Design review of a nanobody against a bacterial cupin protein

The surface covered on the target, a bacterial cupin type-2 domain-containing protein, took in an acidic loop near the N-terminus, a patch of strands bearing methionine and aromatic side chains, and short helical segments. The binder was a 125-residue nanobody (VHH).

Target sequence: MSDYTIKRLEDVEDVLGDYPGEMRMMTSDLGAEQVAFTYRRMPQHTGGKGSYGHRHKEQEEIYFVASGRLQFKLGDDIVELERGAALRVPPETWRSVWNDEPKDAELIIVSKRVEGGSREDAEYLENFWPE

Starting binder: EVQLLESGGGEVQPGGSLRLSCAASGFTFSDSTMSWYRQAPGKQREWVSTIRPSGRTSYAESVKGRFTISRDNAKNTLYLQMSSLRAEDTAVYYCAKRLDTPPDLFTDPDELYYWGQGTLVTVKP

Predicted structure:
């Protein structure tokens, strides 16, 4: 076992632009072939409330709350999960996440890597989570 | 149509400097997040630096203090000033323009960008 890759968060691009917080997709930097891995830091009042939700055709996802407390809209349900909670989301379930707490939350997202990439696999829905 | 054309690559001695340019067209440059990536032979494409519409910049740890990203919105041009170059900086350097689509739909940054053709930087032994 001589082929492995180590990457640290600070060496992976934050893809949020000027939107608050950070999102670092480590998948390609790690050379991962079967599993996708994303880190997200979410300050208060960031996420998809008042905005988009999304779902997938084939991409199963697991969300892990590494710090703080987050609200998840899953279809018509809203659940609140805190540090240590793991959530499996089947591909077809509409989902969105929101931080209503003053403390930054940290979220790890592990996903199946799908052939053809996420662009063809993903679907989004405007106004999924009304304000 | 988004177009990105890198230039300024070439051969340089260790410790030397180069300035890369990326001429951009087909979009509102001043509103776009722009990045530099690089790929050495046999390695994954890796992030180098990002500049945001606000002007806020960020850098991979391996290039902090040696590389400076900047933009000229009047000329629609992105720059990377590289100094104190090392052998491990040898790579094809790519200019990248962020898609306007929210990133949370994706799991791979390769899908978040329009990419240029790249320009080769070689740091001599």
């Amino acid at each position: 076992m001589s082929d492995y890759t180590i990457k640290r968060l600070e060496d992976v691009e934050d893809v949020l632009g000027d939107y608050p917080g950070e999102m670092r997709m480590m998948t390609s930097d790690l050379g991962a072939e079967q599993v996708a891995f994303t880190y997200r830091r979410m300050p208060q009042h960031t996420g998809g409330k008042g905005s988009y939700g999304h779902r997938h055709k084939e991409q199963e996802e697991i969300y892990f709350v590494a710090s703080g407390r987050l609200q998840f809209k899953l279809g018509d349900d809203i659940v609140e999960l805190e540090r240590g909670a793991a959530l499996r989301v089947p591909p077809e379930t509409w989902r969105s996440v929101w931080n209503d707490e003053p403390k930054d939350a940290e979220l790890i997202i592990v996903s199946k890597r799908v052939e053809g990439g996420s662009r063809e696999d993903a679907e989004y829905l405007e106004n999924f989570w009304p304000e | 149509e988004v177009q990105l054309l890198e230039s300024g690559g070439g051969e340089v001695q260790p410790g030397g400097s180069l300035r890369l340019s990326c001429a951009a067209s087909g979009f509102t440059f001043s509103d776009s997040t722009m990045s530099w990536y690089r790929q050495a032979p046999g390695k994954q494409r890796e992030w180098v630096s990002t500049i945001r519409p606000s002007g806020r910049t960020s850098y991979a740890e391996s290039v902090k203090g040696r590389f400076t990203i900047s933009r000229d919105n009047a000329k629609n041009t992105l720059y990377l000033q590289m100094s104190s170059l090392r052998a491990e900086d040898t790579a094809v350097y790519y200019c990248a323009k962020r898609l306007d689509t929210p990133p949370d739909l994706f799991t791979d940054p390769d899908e978040l960008y329009y990419w240029g053709q790249g320009t080769l930087v070689t740091v001599k032994p």

All structures were computed, so every effect on binding is a prediction, not a measurement. Numbering runs sequentially along each chain and follows no antibody scheme.

At the start, binder Ser35, Tyr37, Thr50 and Tyr113 hydrogen-bonded to target Glu13 in the acidic loop. CDR2 lay further along that loop, while CDR3 spread over the strands and helices. Each mutant was made from the best design so far, called the reference.

1. With threonine in place of Pro53, glycine in place of Asp104, phenylalanine in place of Leu105 and alanine in place of Pro109, the predicted grip was about the same as before. Phe105 packed against target Tyr52 and Tyr124, where leucine had met target His54, Ala122 and Tyr124. Ala109 kept little of proline's contact with target Met25. Salt bridges were both gained and lost along the acidic loop, perhaps balancing out. The starting design remained the reference.

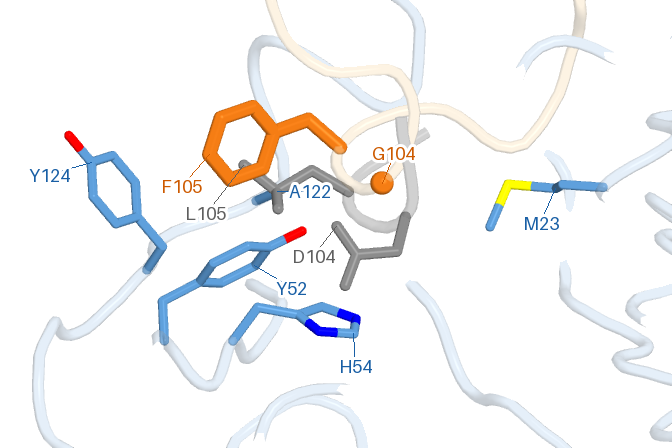
Phenylalanine in place of Leu105 and glycine in place of Asp104 near target Tyr52, His54 and Tyr124, with old side chains gray, new ones orange and target residues blue. Dashes in these pictures mark polar contacts in a single prediction; the text follows the consensus of the predictions, so the two can differ.

2. Judged against the reference, the mutant with arginine in place of Thr50 and isoleucine in place of Arg98 had a far looser predicted hold. It could not be placed reliably on the target. Thr50 had hydrogen-bonded to target Glu13, and Arg98 to the backbone of target Val15. Isoleucine's side chain cannot make such a bond, and arginine may have been too long for position 50.

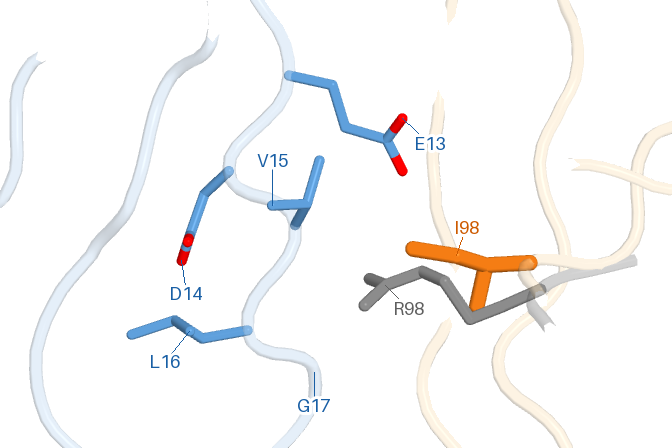
Isoleucine in place of Arg98, overlaid on the reference pose beside target Glu13 and Val15.

3. Introduced into the reference, lysine in place of both Thr50 and Thr107, leucine in place of Arg98 and tryptophan in place of Leu99 produced a large loss in predicted binding. No dependable pose emerged. Besides disturbing positions 50 and 98 again, the mutant put a long, charged side chain where Thr107 had fitted against target Ala36 and Ser118, possibly crowding that site.

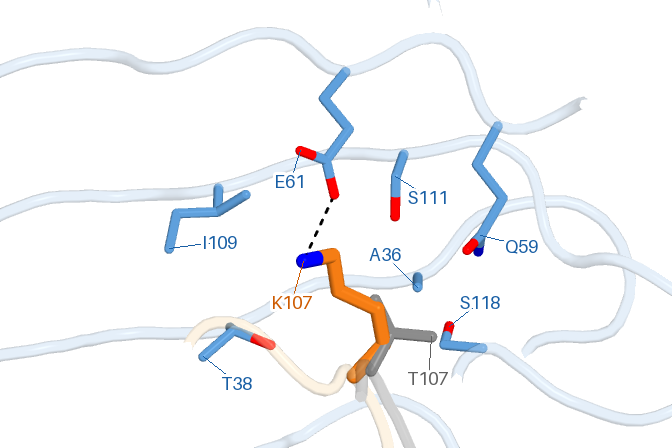
Lysine in place of Thr107, with target Ala36, Gln59 and Ser118.

4. With histidine in place of Ser35, serine in place of Pro103 and arginine in place of Tyr113, the binder was predicted to hold on much more loosely than the reference. Its placement was uncertain. Two hydrogen-bond partners of target Glu13 had changed at once, and polar serine was probably a poor substitute for proline against target Val15 and Met23.

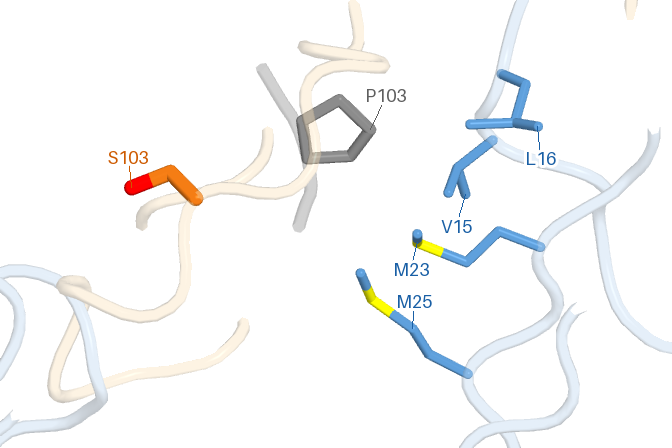
Serine in place of Pro103, overlaid on the reference pose near target Val15 and Met23.

5. With lysine in place of both Thr50 and Arg56, glutamate in place of Leu105 and histidine in place of Asp110, the modelled grip was far looser than before. No convincing complex was found. Thr50 had bonded to target Glu13, and Arg56 to the backbone of target Gly17. Disrupting those bonds could have contributed, as could placing a charge where leucine had rested on target Ala122 and Tyr124.

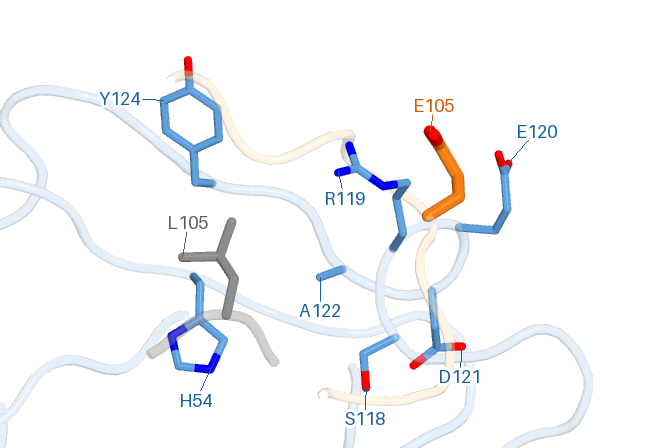
Glutamate in place of Leu105, overlaid on the reference pose near target His54, Ala122 and Tyr124.

6. Compared with the reference, the mutant with arginine in place of Ser35 and threonine in place of Leu112 had a looser computed hold. Arg35 formed a salt bridge with target Glu13, but the binder shifted, and its Tyr37 and Arg52 lost bonds to the acidic loop. Thr112 gave up leucine's packing against target Val15 and Met25. The new charge pair apparently could not repay these losses.

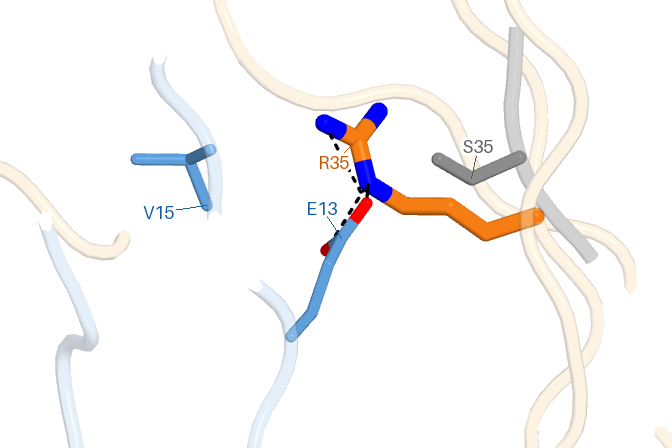
Arginine in place of Ser35, with target Glu13 and Val15.

7. Valine in place of Thr33, phenylalanine in place of Leu105 and tyrosine in place of Asp110 together produced a gain in predicted binding. Phe105 kept leucine's contacts with target His54, Ala122 and Tyr124 and also reached target Tyr52. Tyr110 rested against target Ser28, which aspartate had only grazed, while position 33 stayed marginal. The broader aromatic side chains plausibly covered the surface better. This mutant became the reference.

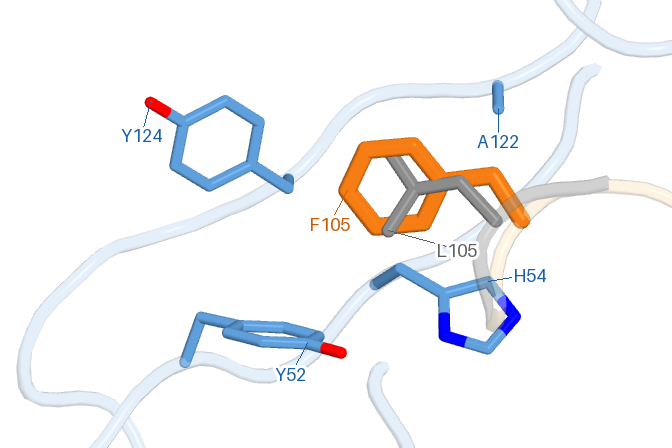
Phenylalanine in place of Leu105, with target Tyr52, His54, Ala122 and Tyr124.

8. After leucine was put in place of both Arg98 and Phe106, the binder was expected to hold on far more loosely than the reference. Its pose was unresolved. Leucine could not reproduce the hydrogen bond from Arg98 to target Val15, and may have underfilled the space Phe106 had occupied among target Met25, Ser118 and Arg119.

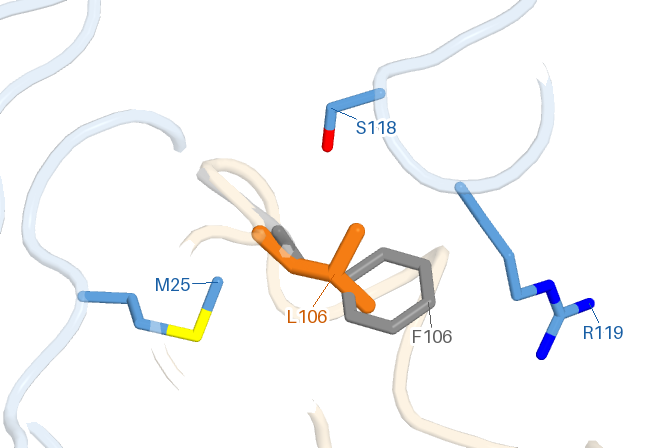
Leucine in place of Phe106, with target Met25, Ser118 and Arg119.

9. With glutamate in place of Arg98 and valine in place of Thr101, the predicted grip was much looser than before. The model gave no trustworthy placement. Thr101 had only brushed target Arg119, so the likelier cause was the charge reversal at 98, which removed a hydrogen-bond donor and set a negative charge beside the acidic loop.

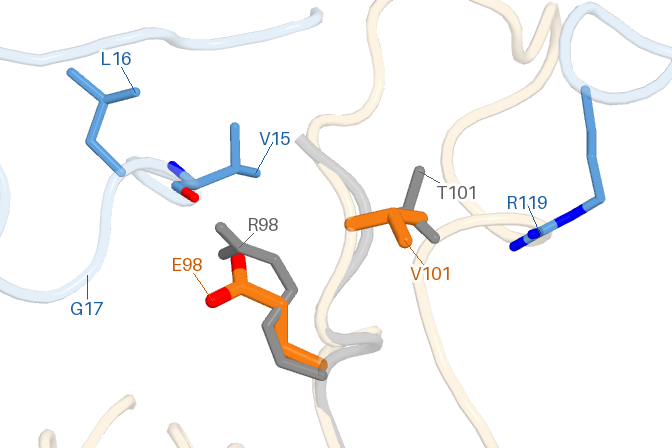
Glutamate in place of Arg98 and valine in place of Thr101, overlaid on the reference pose near target Val15 and Arg119.

10. Judged against the reference, the mutant with arginine in place of Glu111 and proline in place of Leu112 had a far looser modelled hold. Its contacts could not be established. Glu111 had hydrogen-bonded to the backbone of target Ser118 and Arg119, an acceptor role that arginine's side chain cannot fill. Proline may also have bent CDR3 where leucine had covered target Val15 and Met25.

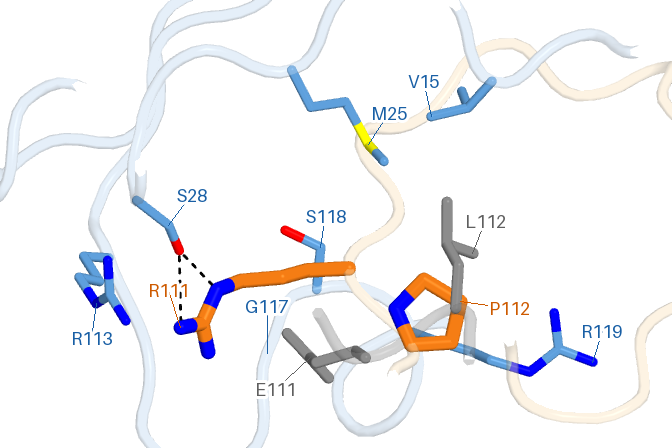
Arginine in place of Glu111 and proline in place of Leu112, with target Val15, Met25, Ser118 and Arg119.

11. Introduced into the reference, isoleucine in place of Pro103 and serine in place of Thr107 improved predicted binding. Ile103 retained contact with target Val15 and Met23 and added target Leu16. Ser107 preserved the hydrogen bonds to target Thr27 and Ser118 but no longer packed against target Ala36. Fuller hydrophobic contact at 103 seemed the likelier source of the gain. Both changes were carried forward.

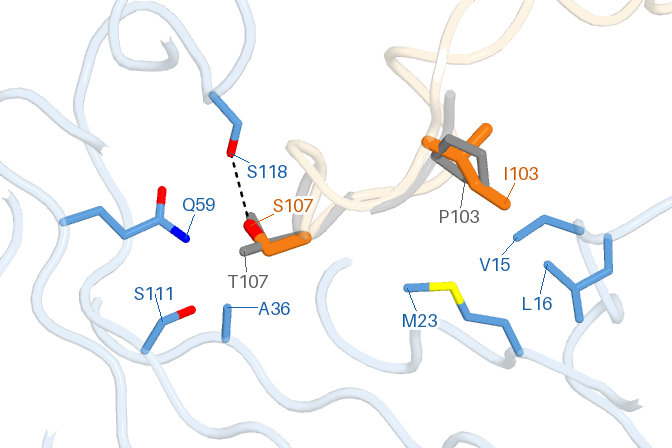
Isoleucine in place of Pro103 and serine in place of Thr107, with target Leu16, Met23, Ala36 and Ser118.

12. With methionine in place of Ser35, lysine in place of Ser54, tryptophan in place of Tyr59 and phenylalanine in place of Tyr110, the binder was predicted to hold on far more loosely than the reference. Met35 and Lys54 touched target Glu13 and Asp18, respectively, without the serines' hydrogen bonds, and binder Tyr37 also let go of target Glu13. Contacts at 59 and 110 were unchanged, which pointed to the lost bonds to these carboxylates.

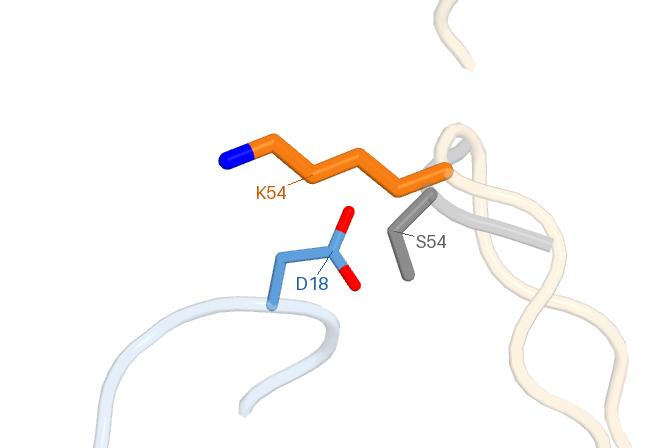
Lysine in place of Ser54, with target Asp18.

13. With tyrosine in place of Arg52, methionine in place of Pro102 and isoleucine in place of Glu111, the computed grip was far looser than before. The binder found no reliable position. The changes removed the charge that had paired with target Asp14, the proline that had lain against target Tyr52, and the carboxylate bonded to the backbone of target Ser118 and Arg119. Their costs could not be separated.

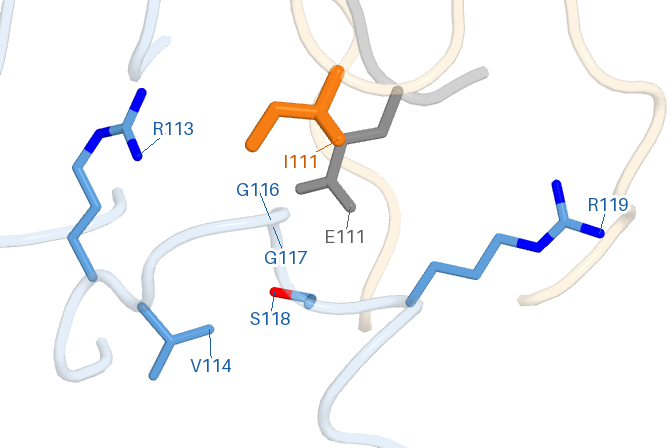
Isoleucine in place of Glu111, with target Gly117, Ser118 and Arg119.

14. Set against the reference, the mutant with isoleucine in place of Phe29, asparagine in place of Tyr59, valine in place of Thr101 and threonine in place of Ser107 had a firmer predicted hold. The restored Thr107 regained target Ala36, though without serine's bond to target Ser118, and binder Arg98 gained a salt bridge to target Glu13. The other changed residues made little or no contact, so any contribution from them was probably indirect. This mutant became the reference.

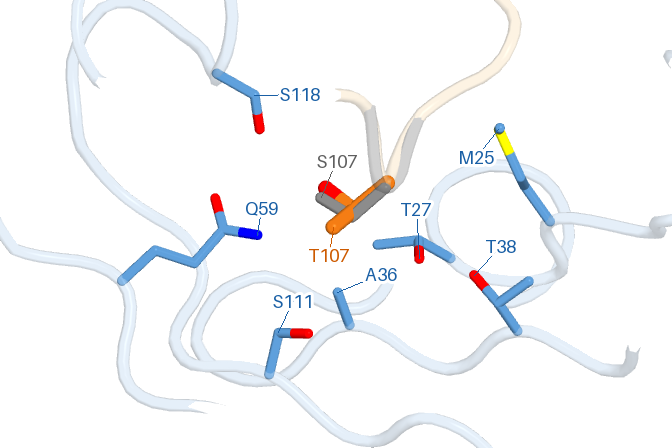
Threonine in place of Ser107, with target Thr27, Ala36 and Ser118.

15. Isoleucine in place of Pro53, lysine in place of Phe105 and valine in place of Phe106 produced a large loss in modelled binding. Lys105 lost contact with target His54 and Val106 with target Ser118, while position 53 stayed peripheral. Binder Thr107 and Glu111 made new bonds to target Ser118, but these apparently could not replace the two aromatic rings.

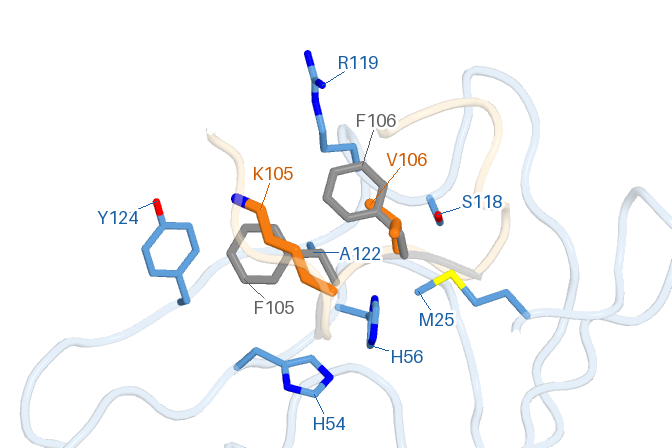
Lysine in place of Phe105 and valine in place of Phe106, with target Met25, His54, Ser118 and Tyr124.

16. After arginine was put in place of both Leu99 and Tyr113, the binder was expected to hold on about as tightly as the reference. Binder Arg113 formed a salt bridge with target Glu13, while binder Arg98 lost its own, along with its packing against target Val15. Binder Arg99 sat near the like charge of target Arg119. These effects seemed to cancel, and neither change was kept.

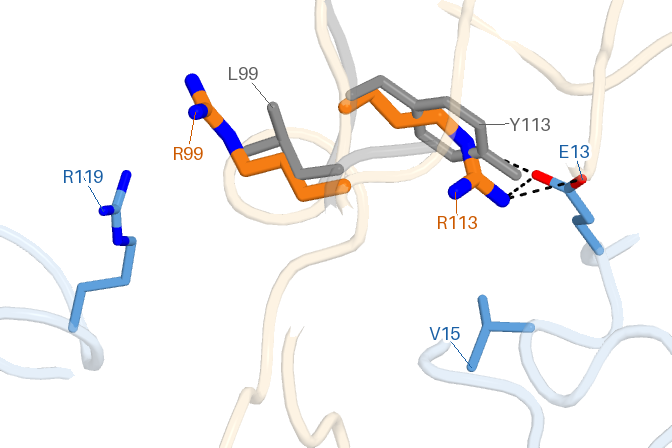
Arginine in place of both Leu99 and Tyr113, with target Glu13, Val15 and Arg119.

17. With serine in place of Arg52, asparagine in place of both Pro53 and Tyr110, and leucine in place of Ile103, the predicted grip was scarcely tighter or looser than before. Ser52 traded the salt bridge with target Asp14 for a hydrogen bond to target Asp18. Leu103 kept target Val15 and Leu16 but lost target Met23, Asn110 hardly reached target Ser28, and the bonds to target Gly17 disappeared. The contacts did not explain why this cost so little. The reference stood.

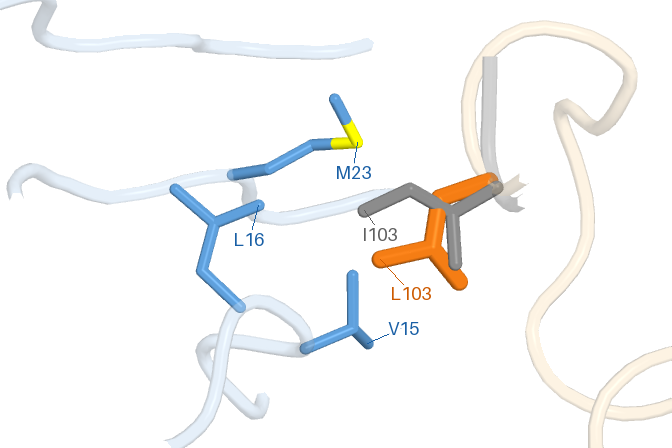
Leucine in place of Ile103, with target Val15, Leu16 and Met23.

The best design was mutant 14, with far stronger predicted binding than the start. It differed from the start by Ile29, Val33, Asn59, Val101, Ile103, Phe105 and Tyr110.

Final binder: EVQLLESGGGEVQPGGSLRLSCAASGFTISDSVMSWYRQAPGKQREWVSTIRPSGRTSNAESVKGRFTISRDNAKNTLYLQMSSLRAEDTAVYYCAKRLDVPIDFFTDPYELYYWGQGTLVTVKP

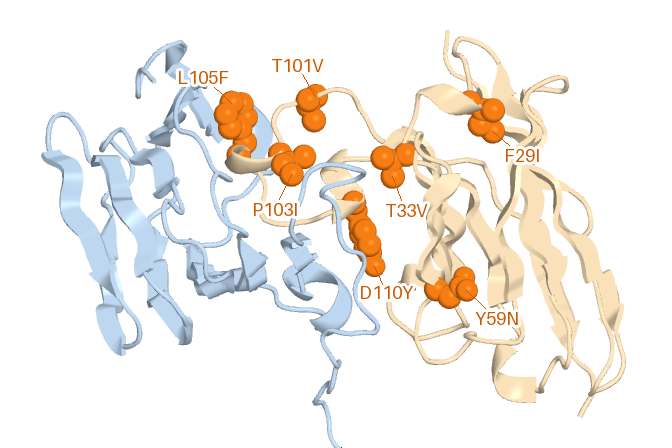
The final complex, with the target pale blue, the binder pale orange and side chains that differ from the start as orange spheres.

Because every mutant combined changes, the preferences of single positions remained inferences. At the acidic loop, the predictions favored hydroxyl groups: binder Ser35, Tyr37, Thr50 and Tyr113 around target Glu13, and binder Ser54 at target Asp18. They also favored binder Arg98, which reached both target Glu13 and the backbone of target Val15. Binder positions 52 and 113 were more forgiving, with serine and arginine, respectively, tolerated in some combinations.

Across the strands and helices, the predictions favored a largely hydrophobic CDR3: isoleucine or leucine at 103 against target Val15 and Leu16, phenylalanine at 105 against target His54 and Tyr124, and Phe106 and Leu112 over target Met25. Around these, they favored a small hydroxyl side chain at 107, glutamate at 111 for the backbone of target Ser118 and, less clearly, tyrosine at 110. They disfavored mutants with larger side chains at binder positions 35 or 50, even positive ones facing target Glu13, a charge at 105 or 107, or any tested replacement of binder Arg98, Phe106, Glu111 or Leu112.